# Side-chain replacements in a minibinder against a PrcB family protein

The target was a protease complex subunit PrcB family protein from Bacillaceae.

Target sequence: MNLMKSLLFLALCVPLLHGCGKEHQGETSEAPQINFELIASEKTLSANVDEIAFKREEPPAFQYLIKAAYNPIDFEQFWNLFDFEKKIPKVDFESKNVMIVGLYESSCPTHIEKIYNEQEMLTITVASKENTCDELAAPRTFVIELDKGISESLQEVRIVERDIKTIVPIQ

Starting minibinder sequence: QRNFFRDEIRRAMEELGIGDEFDPSIESLTFSDPDGVSAEMSFDAAMRYALSHPDLEPAAKRAIERRLAAQ

The predicted pose of the binder on its target:
């Protein structure tokens, strides 16, 4: 029984926060927001989510599915995989890419609040409008357009929900 | 077949929550799974999350509850 050994020697981690902004008079308000367009939001997840992202038996904390489409062929494949009710919208892949964000929400609908870069990583804040929500796990998938210059070559995304930051590889 | 993060957070809080000595220099905790997902959270968030775990040891539960009530 190694209680002391499991004390998270990583607790001290990392150079934590080098240069974390400390001087916040008035809250510099964060990095510049990235423009995005929400082109779909439906209560669905991929039909094979357990095979492509993760497997779980109960409401998953920290479970996000991120896919990126860089051309219309991949976009159509992903759209069909997620069982959307709406018809696939047109996207100009000469100037845009698509990101698909799947998650579980409570009884209160989750929304994308903002997108920005933090420490050179694309960061998406999600939130719900209400604070008194049942702890259900209902599927929700967002489809967003992002400028190619911002969304090209991403390998991972940071999702911020409440006070938890989750870094998720892009499938 | 369990949520990887749920078990890892519980175990970490059981080890830290049992100790009589809290280390205030810990600013956040990071948990990483084998698939490359990592989650960073405050100690308070981790403690609150661990309280929902049905297998949380009773001694750890009491220690966590005591610490959260003091703040």
């Amino acid at each position: 029984m190694n209680l002391m050994k499991s004390l998270l020697f990583l607790a001290l981690c990392v150079p934590l926060l080098h240069g974390c902004g400390k001087e916040h008079q008035g809250e510099t308000s964060e990095a510049p927001q990235i423009n995005f367009e929400l082109i779909a939001s439906e209560k669905t997840l991929s039909a094979n989510v357990d095979e492509i992202a993760f497997k779980r038996e109960e409401p998953p904390a920290f479970q996000y599915l991120i896919k990126a489409a860089y051309n219309p062929i991949d976009f159509e494949q992903f759209w069909n995989l997620f069982d959307f009710e709406k018809k696939i919208p047109k996207v100009d892949f000469e100037s845009k890419n698509v990101m698909i964000v799947g998650l579980y929400e409570s009884s209160c609908p989750t929304h994308i609040e903002k997108i920005y870069n933090e420490q050179e990583m694309l960061t998406i804040t999600v939130a719900s409008k209400e604070n008194t929500c049942d702890e259900l796990a209902a599927p929700r998938t967002f489809v967003i357009e992002l400028d190619k210059g911002i969304s090209e070559s991403l390998q991972e995304v940071r999702i911020v929900e409440r006070d938890i930051k989750t870094i998720v590889p892009i499938q | 077949q369990r949520n990887f993060f749920r078990d890892e957070i519980r175990r970490a809080m059981e080890e830290l929550g049992i100790g009589d000595e809290f280390d205030p220099s810990i600013e956040s905790l990071t948990f990483s799974d084998p698939d490359g997902v990592s989650a960073e959270m405050s100690f308070d968030a981790a403690m609150r999350y661990a309280l929902s775990h049905p297998d949380l040891e009773p001694a750890a539960k009491r220690a966590i509850e005591r610490r959260l009530a003091a703040q």

None of these binders was made or assayed; all structures and outcomes are computed predictions.

## Asn3Leu+Ser38Ile

The Asn3Leu+Ser38Ile mutant was predicted to bind far worse than the starting design, which remained the working design. Binder Asn3, in the N-terminal loop, had grazed target Pro60, Ala61 and Gln63, while Ser38, in the binder's second strand, had shared a backbone hydrogen bond with target Ile167. With both polar side chains made hydrophobic, the binder could not be placed reliably.

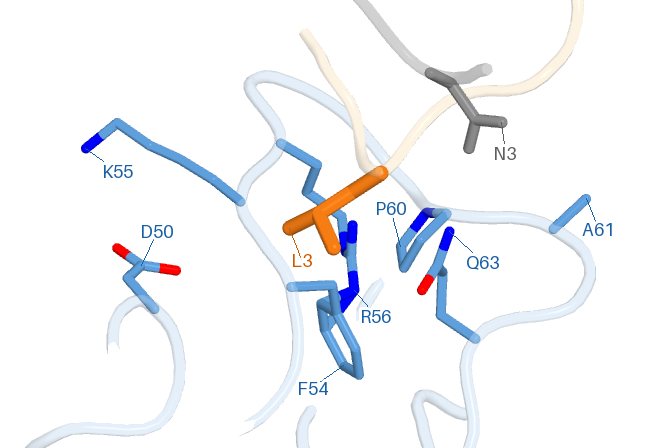
Asn3Leu is overlaid on the earlier pose near target Pro60, Ala61 and Gln63, with the old side chain gray, the new one orange and target residues blue. Here and below, any dashes link polar atoms that lie close in one sampled model; the text counts only contacts that most of the models share.

## Gln1Tyr+Phe5Val+Ala12Thr+Ala45Asn

In predicted binding, Gln1Tyr+Phe5Val+Ala12Thr+Ala45Asn fell far below the working design. Binder Gln1 and Ala45 had only brushed target Lys55 and Asp163, respectively, and Ala12 had no lasting contact. Phe5, in the binder's first helix, had rested against target Phe62. No dependable complex emerged, plausibly in part because valine could not cover that aromatic ring.

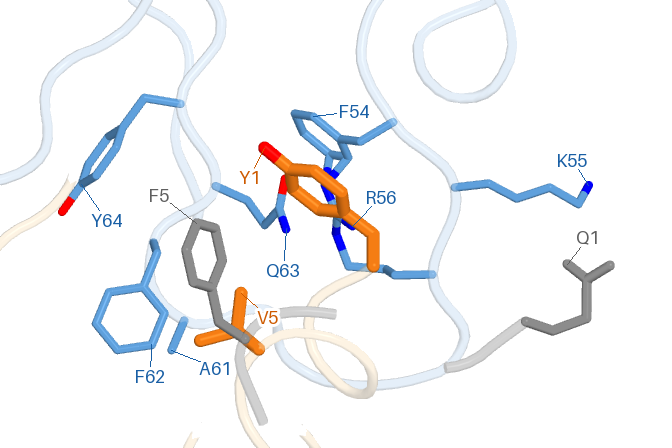
Gln1Tyr and Phe5Val are overlaid on the earlier pose near target Lys55 and Phe62.

## Phe5Leu+Ile9Thr+Glu27Lys+Glu40Phe

The Phe5Leu+Ile9Thr+Glu27Lys+Glu40Phe mutant was expected to lose much of its affinity. Binder Phe5 and Ile9 had both pressed on target Phe62, so removing a ring from one and making the other polar may have weakened a shared hydrophobic patch. Binder Glu40 had paired with the backbone of target Lys165, whereas Glu27 lacked a steady partner. The new binding geometry was uncertain.

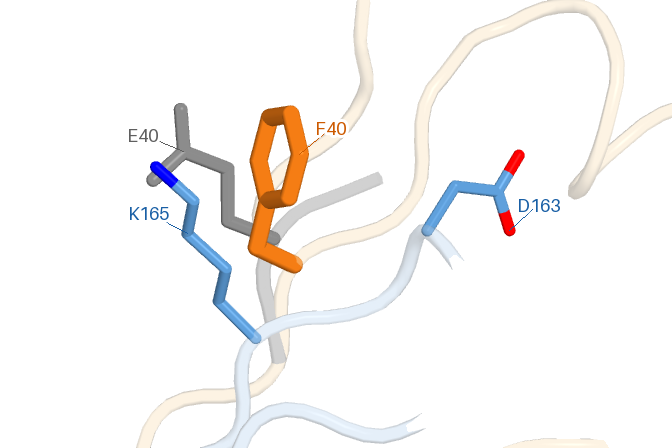
Glu40Phe is superimposed on the earlier pose beside target Asp163 and Lys165.

## Arg6His+Pro34Glu+Ala39Val+Tyr49Met

The Arg6His+Pro34Glu+Ala39Val+Tyr49Met mutant was predicted to bind better and became the working design. The binder shifted, and where its Ala39 had met target Phe62, Val39 lay against target Thr166. Valine's branched side chain suits a strand and offers more nonpolar surface, which may have helped. In the binder's second helix, Met49 retained the tyrosine's packing with target Phe62, though not with Ala61.

Binder His6 only skimmed target Glu58, giving up the arginine's salt bridge, and loop position 34 had no steady contact before or after. The salt bridge was thus dispensable in this combination, but no single replacement could be credited with the gain.

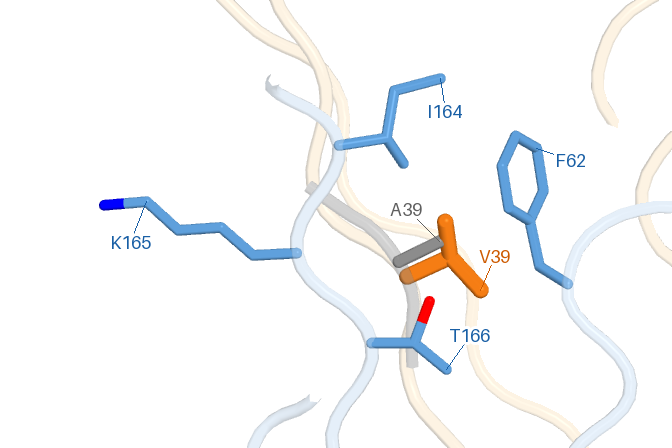
Ala39Val is shown with target Phe62, Ile164, Lys165 and Thr166.

## Asn3Ser+Ser38Tyr+Met41Ala+Met49Lys

Against the working design, Asn3Ser+Ser38Tyr+Met41Ala+Met49Lys ranked far lower in computed binding. Binder Met41 and Met49 had packed against target Ile164 and Phe62, respectively. Truncating one and charging the other probably suited those nonpolar partners poorly, although no trustworthy structure was available to show it. Binder Asn3, near target Arg56 and Glu58, and the strand-pairing Ser38 changed as well.

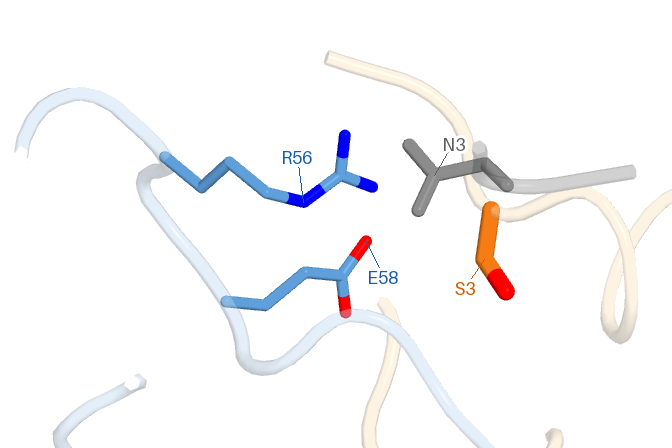
Asn3Ser is overlaid on the earlier pose near target Arg56 and Glu58.

## Glu40Val+Met49Ile

The Glu40Val+Met49Ile mutant was expected to lose affinity and was set aside. Binder Val40 preserved the backbone hydrogen bond to target Lys165, and Ile49 still met target Phe62. The shifted pose even added packing between binder Asn3 and target Pro60, so the contacts did not explain the decline. Removal of a negative charge near the target lysine was one possible cause.

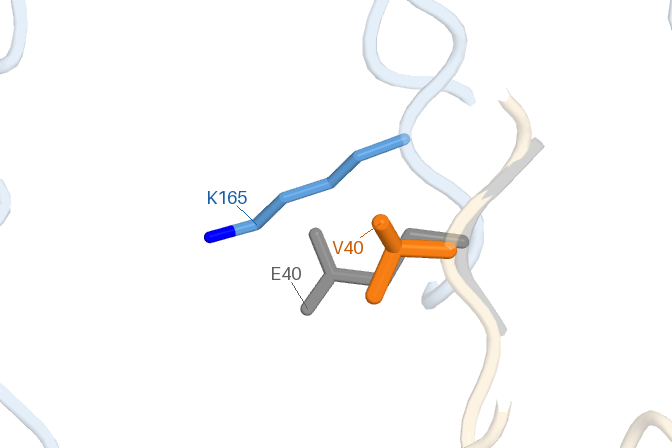
Glu40Val is shown beside target Lys165, with the old binder overlaid on the new pose.

## Gln1Tyr+Val37Leu+Glu40Pro+Met49Ile

Binding of Gln1Tyr+Val37Leu+Glu40Pro+Met49Ile was modelled as far weaker, without a well-defined complex. Proline has no amide hydrogen and fits strands poorly, so at binder position 40 it may have disrupted pairing with target Lys165. The other replacements also touched the interface: binder Gln1 had hydrogen-bonded to target Arg56, Val37 had brushed the target strand around Ile167, and Met49 had contacted target Phe62.

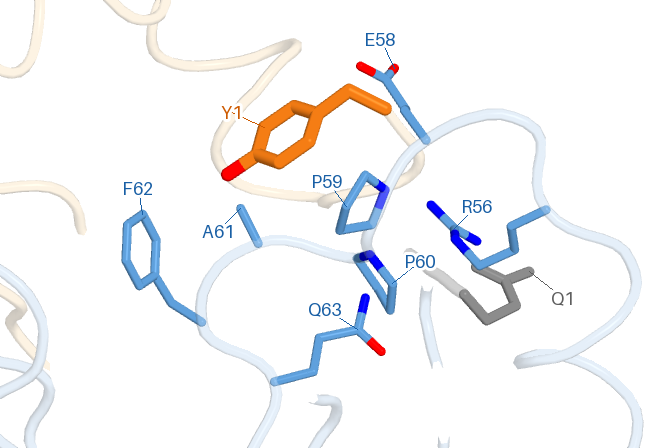
Gln1Tyr is superimposed on the earlier pose beside target Arg56 and Glu58 through Gln63.

## Arg2Asp+Val37Ile+Val39Ala+Glu40Asp

The set Arg2Asp+Val37Ile+Val39Ala+Glu40Asp was predicted to underperform the working design by a wide margin. Binder Arg2 and Val37 had made only glancing contacts, whereas Val39 had leaned on target Thr166 and Glu40 had paired with target Lys165. Alanine and aspartate favor strands less than the residues they replaced, which might explain why no clear binding mode was found.

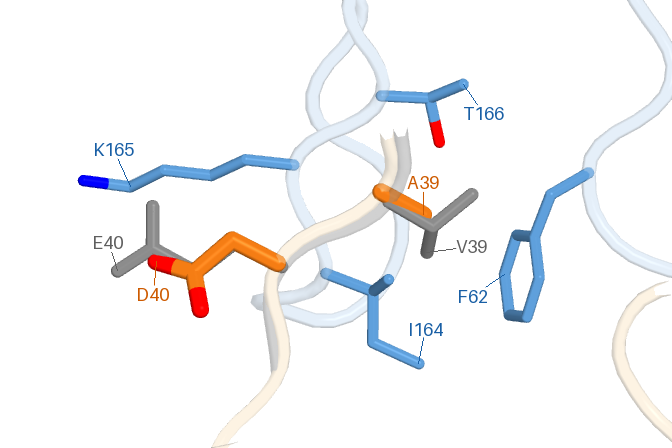
Glu40Asp and Val39Ala are overlaid on the earlier pose near target Phe62, Lys165 and Thr166.

## Ser32Thr+Met47Leu

The Ser32Thr+Met47Leu mutant was expected to gain affinity, and both replacements joined the working design. Neither did much directly. Thr32, in the binder's first strand, just reached target Ser6 where serine had no steady partner, and position 47, in the second helix, made no lasting contact in either form.

The pose moved, however. Binder Gln1 and Asn3 gained backbone hydrogen bonds with target Glu58, and Asn3 also bonded to target Glu57, while binder Met41 left target Ile164. The benefit may therefore have been indirect, arising from better seating of the binder's N-terminus along the target loop.

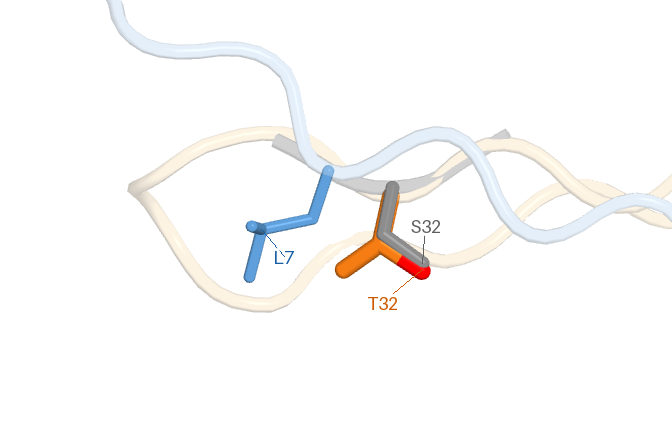
Ser32Thr is shown near target Leu7, with the old binder overlaid on the new pose.

## Phe4Tyr+Val39Ala

The Phe4Tyr+Val39Ala mutant was predicted to bind far worse than the new working design. Binder Phe4 had scarcely reached target Glu57, whereas Tyr4 hydrogen-bonded to target Arg56 and Ala61 and packed against Arg56, Pro60 and Gln63. But binder Ala39 lost the valine's packing with target Phe62 and Thr166, and the N-terminal hydrogen bonds to target Glu57 and Glu58 disappeared as the pose changed. The new contacts apparently did not repay those losses.

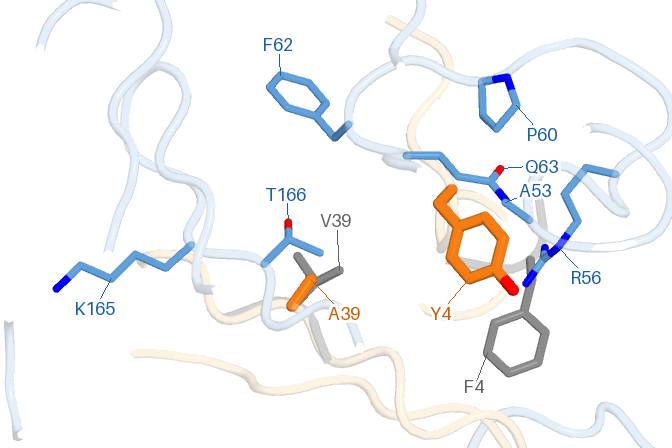
Phe4Tyr and Val39Ala are shown near target Arg56, Pro60, Phe62 and Thr166, with the old binder overlaid on the new pose.

## Arg2Thr+Thr30Val+Gly36Met+Ser38Phe

In modelled binding, Arg2Thr+Thr30Val+Gly36Met+Ser38Phe trailed far behind the working design and had no settled placement. Binder Arg2, Thr30 and Gly36 had touched the target only lightly, while Ser38 had bonded to target Ile167. Because that bond ran between backbones, a phenyl ring would add nothing to it directly and might have crowded the paired strands.

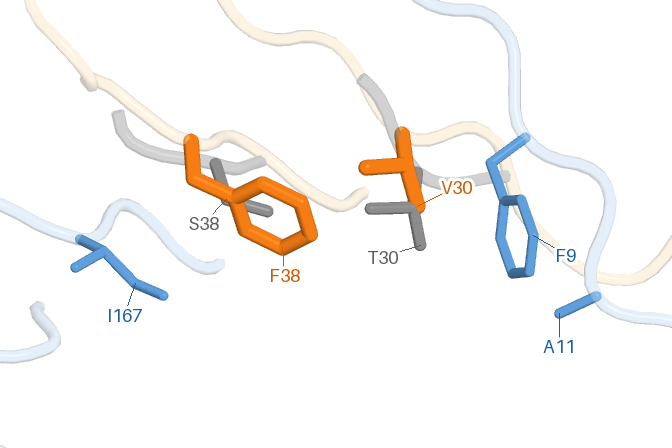
Ser38Phe and Thr30Val are shown with target Phe9, Ala11 and Ile167.

## Arg2Ile+Phe5Asn

The Arg2Ile+Phe5Asn mutant was expected to suffer a large loss of affinity. Binder Arg2 had lain at the fringe of target Glu57 and Glu58, and Phe5 against target Phe62. The mutant could not be positioned with confidence. Asparagine was probably a poor partner for the aromatic ring, though losing a positive charge near the glutamates could also have mattered.

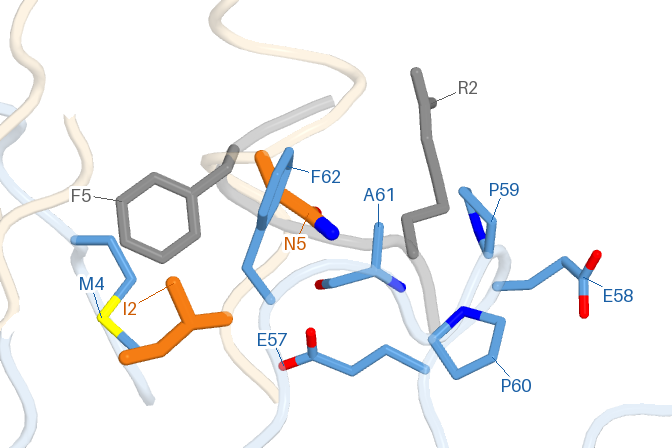
Phe5Asn and Arg2Ile are overlaid on the earlier pose near target Glu57, Glu58 and Phe62.

## Phe5Ile+Ser38Tyr

The Phe5Ile+Ser38Tyr mutant was computed to bind far more weakly, and its orientation was unresolved. Isoleucine kept binder position 5 hydrophobic but lacked the flat ring that had met target Phe62. Tyrosine added bulk where binder Ser38 had paired with target Ile167. Either change could have been responsible.

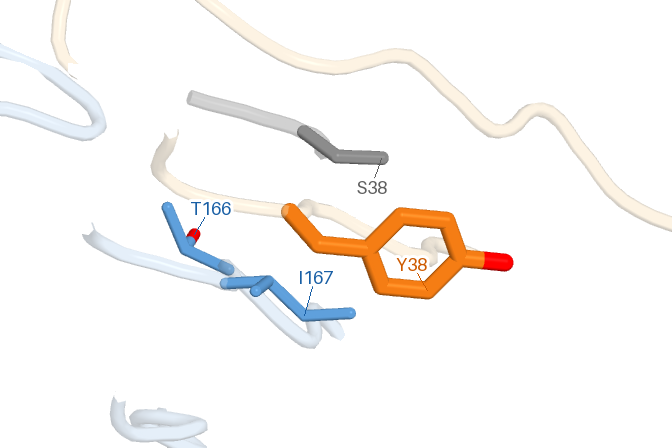
Ser38Tyr is superimposed on the earlier pose beside target Thr166 and Ile167.

## Glu8Pro+Leu16Arg+Thr30Ile+Glu40Tyr

Predictions placed Glu8Pro+Leu16Arg+Thr30Ile+Glu40Tyr far beneath the working design, with no reliable complex. Binder Glu8 and Leu16 had no steady target partners, but proline and arginine there could have destabilized the helix that presented Phe5 and Ile9. Binder Thr30 had grazed target Leu8, Phe9 and Ala11, and replacing Glu40 again removed a charge beside target Lys165.

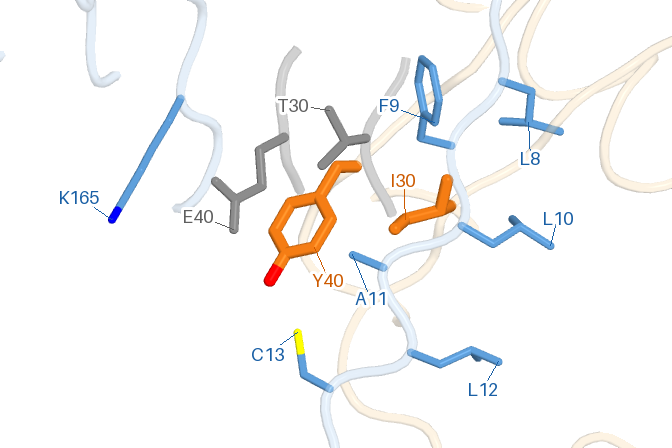
Glu40Tyr and Thr30Ile are overlaid on the earlier pose near target Leu8, Phe9, Ala11 and Lys165.

## Ile9Leu+Glu34Asp

The Ile9Leu+Glu34Asp mutant was expected to lose affinity sharply, despite its conservative chemistry. Binder Leu9 lost the isoleucine's contact with target Phe62. Binder Glu34 had by now come to rest on target Met4, but the shorter Asp34 merely brushed target Lys5 and Ser6. As the binder shifted, its Met41 regained target Ile164 and its N-terminus lost the hydrogen bonds to target Glu57 and Glu58.

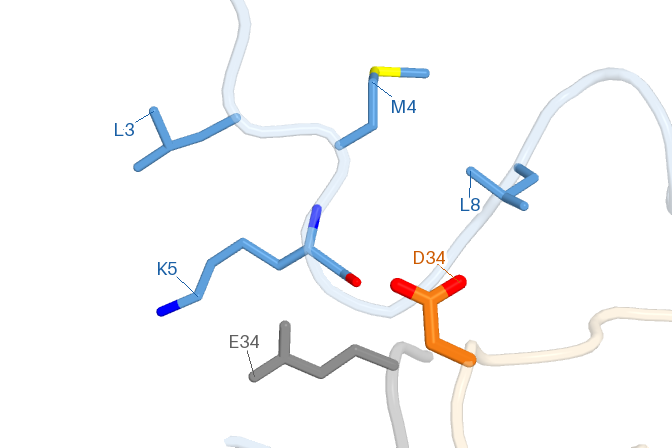
Glu34Asp is shown with target Leu3, Met4, Lys5 and Leu8.

## Arg2Lys+Asn3Glu

The Arg2Lys+Asn3Glu mutant was predicted to bind far worse and yielded no convincing pose. Binder Asn3 had hydrogen-bonded to target Glu57 and to the backbones of Glu58, Pro59 and Ala61. Glutamate is longer, lacks the side-chain hydrogen-bond donor and would bring negative charge to an acidic stretch. It seemed a likelier cause than the charge-preserving change at the lightly engaged binder Arg2, though neither was tried alone.

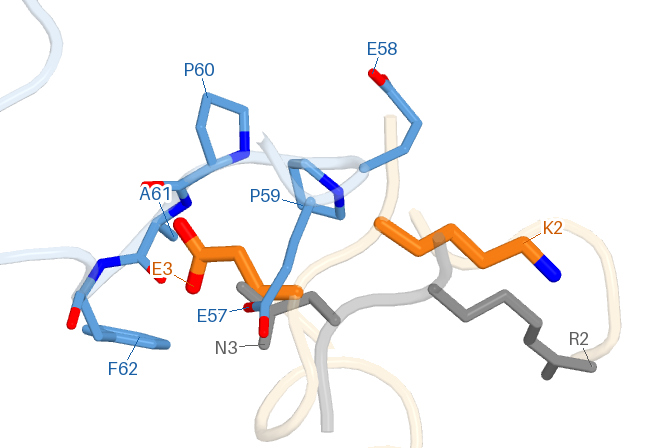
Asn3Glu and Arg2Lys are overlaid on the earlier pose beside target Glu57 through Phe62.

## Glu8Leu+Glu34Asp

In computed binding, Glu8Leu+Glu34Asp fell far short of the working design. Binder position 8 had no steady contact with either side chain, and Asp34 lost the glutamate's hold on target Met4. The pose again exchanged the N-terminal hydrogen bonds for packing of binder Met41 against target Ile164. The recurrence of this pattern in both Asp34 mutants suggested, without proving, that side-chain length mattered there.

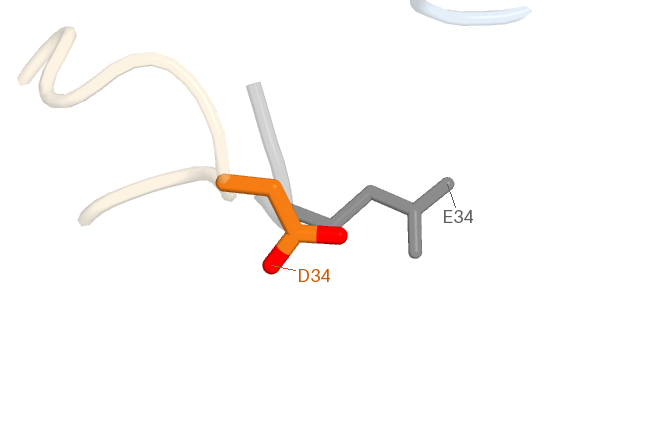
Glu34Asp is shown with the old binder overlaid on the new pose and no target residue near enough to draw.

## The resulting design and the target's preferences

The best design overall carried Arg6His+Ser32Thr+Pro34Glu+Ala39Val+Met47Leu+Tyr49Met. It was predicted to bind far better than the starting design, with a confidently modelled interface.

Final sequence: QRNFFHDEIRRAMEELGIGDEFDPSIESLTFTDEDGVSVEMSFDAALRMALSHPDLEPAAKRAIERRLAAQ

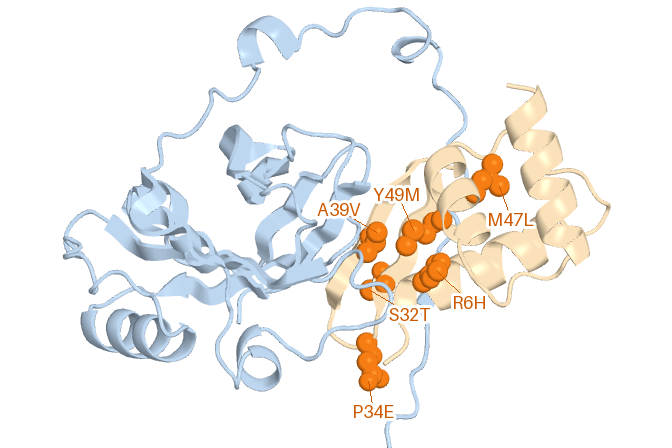
The final complex is shown with the target pale blue, the binder pale orange and the side chains that differ from the start as orange spheres.

Because replacements always came in groups, preferences at single positions remained inferences. The predictions favored a hydrophobic cluster around target Phe62, formed by binder Phe5, Ile9, Val39, Met41 and Met49. Shape appeared to count alongside hydrophobicity, since every mutant that replaced Phe5 or Ile9, or returned Val39 to alanine, fared far worse.

They also favored backbone pairing of binder Ser38 and Glu40 with target Ile167 and Lys165, supported by binder Val39 against target Thr166 and binder Ser42 bonded to target Asp163. A small polar residue at 38 and glutamate at 40 were preferred. Along the target loop from Glu57 to Ala61, the favored binder offered the backbone of Gln1, the neutral amide of Asn3 and packing from His6, while its Glu34 reached target Met4 elsewhere.

The predictions disfavored combinations that put polar or charged groups into the hydrophobic cluster, bulk at binder position 38, negative charge at 3, a shorter acid at 34, or proline in the first helix or pairing strand.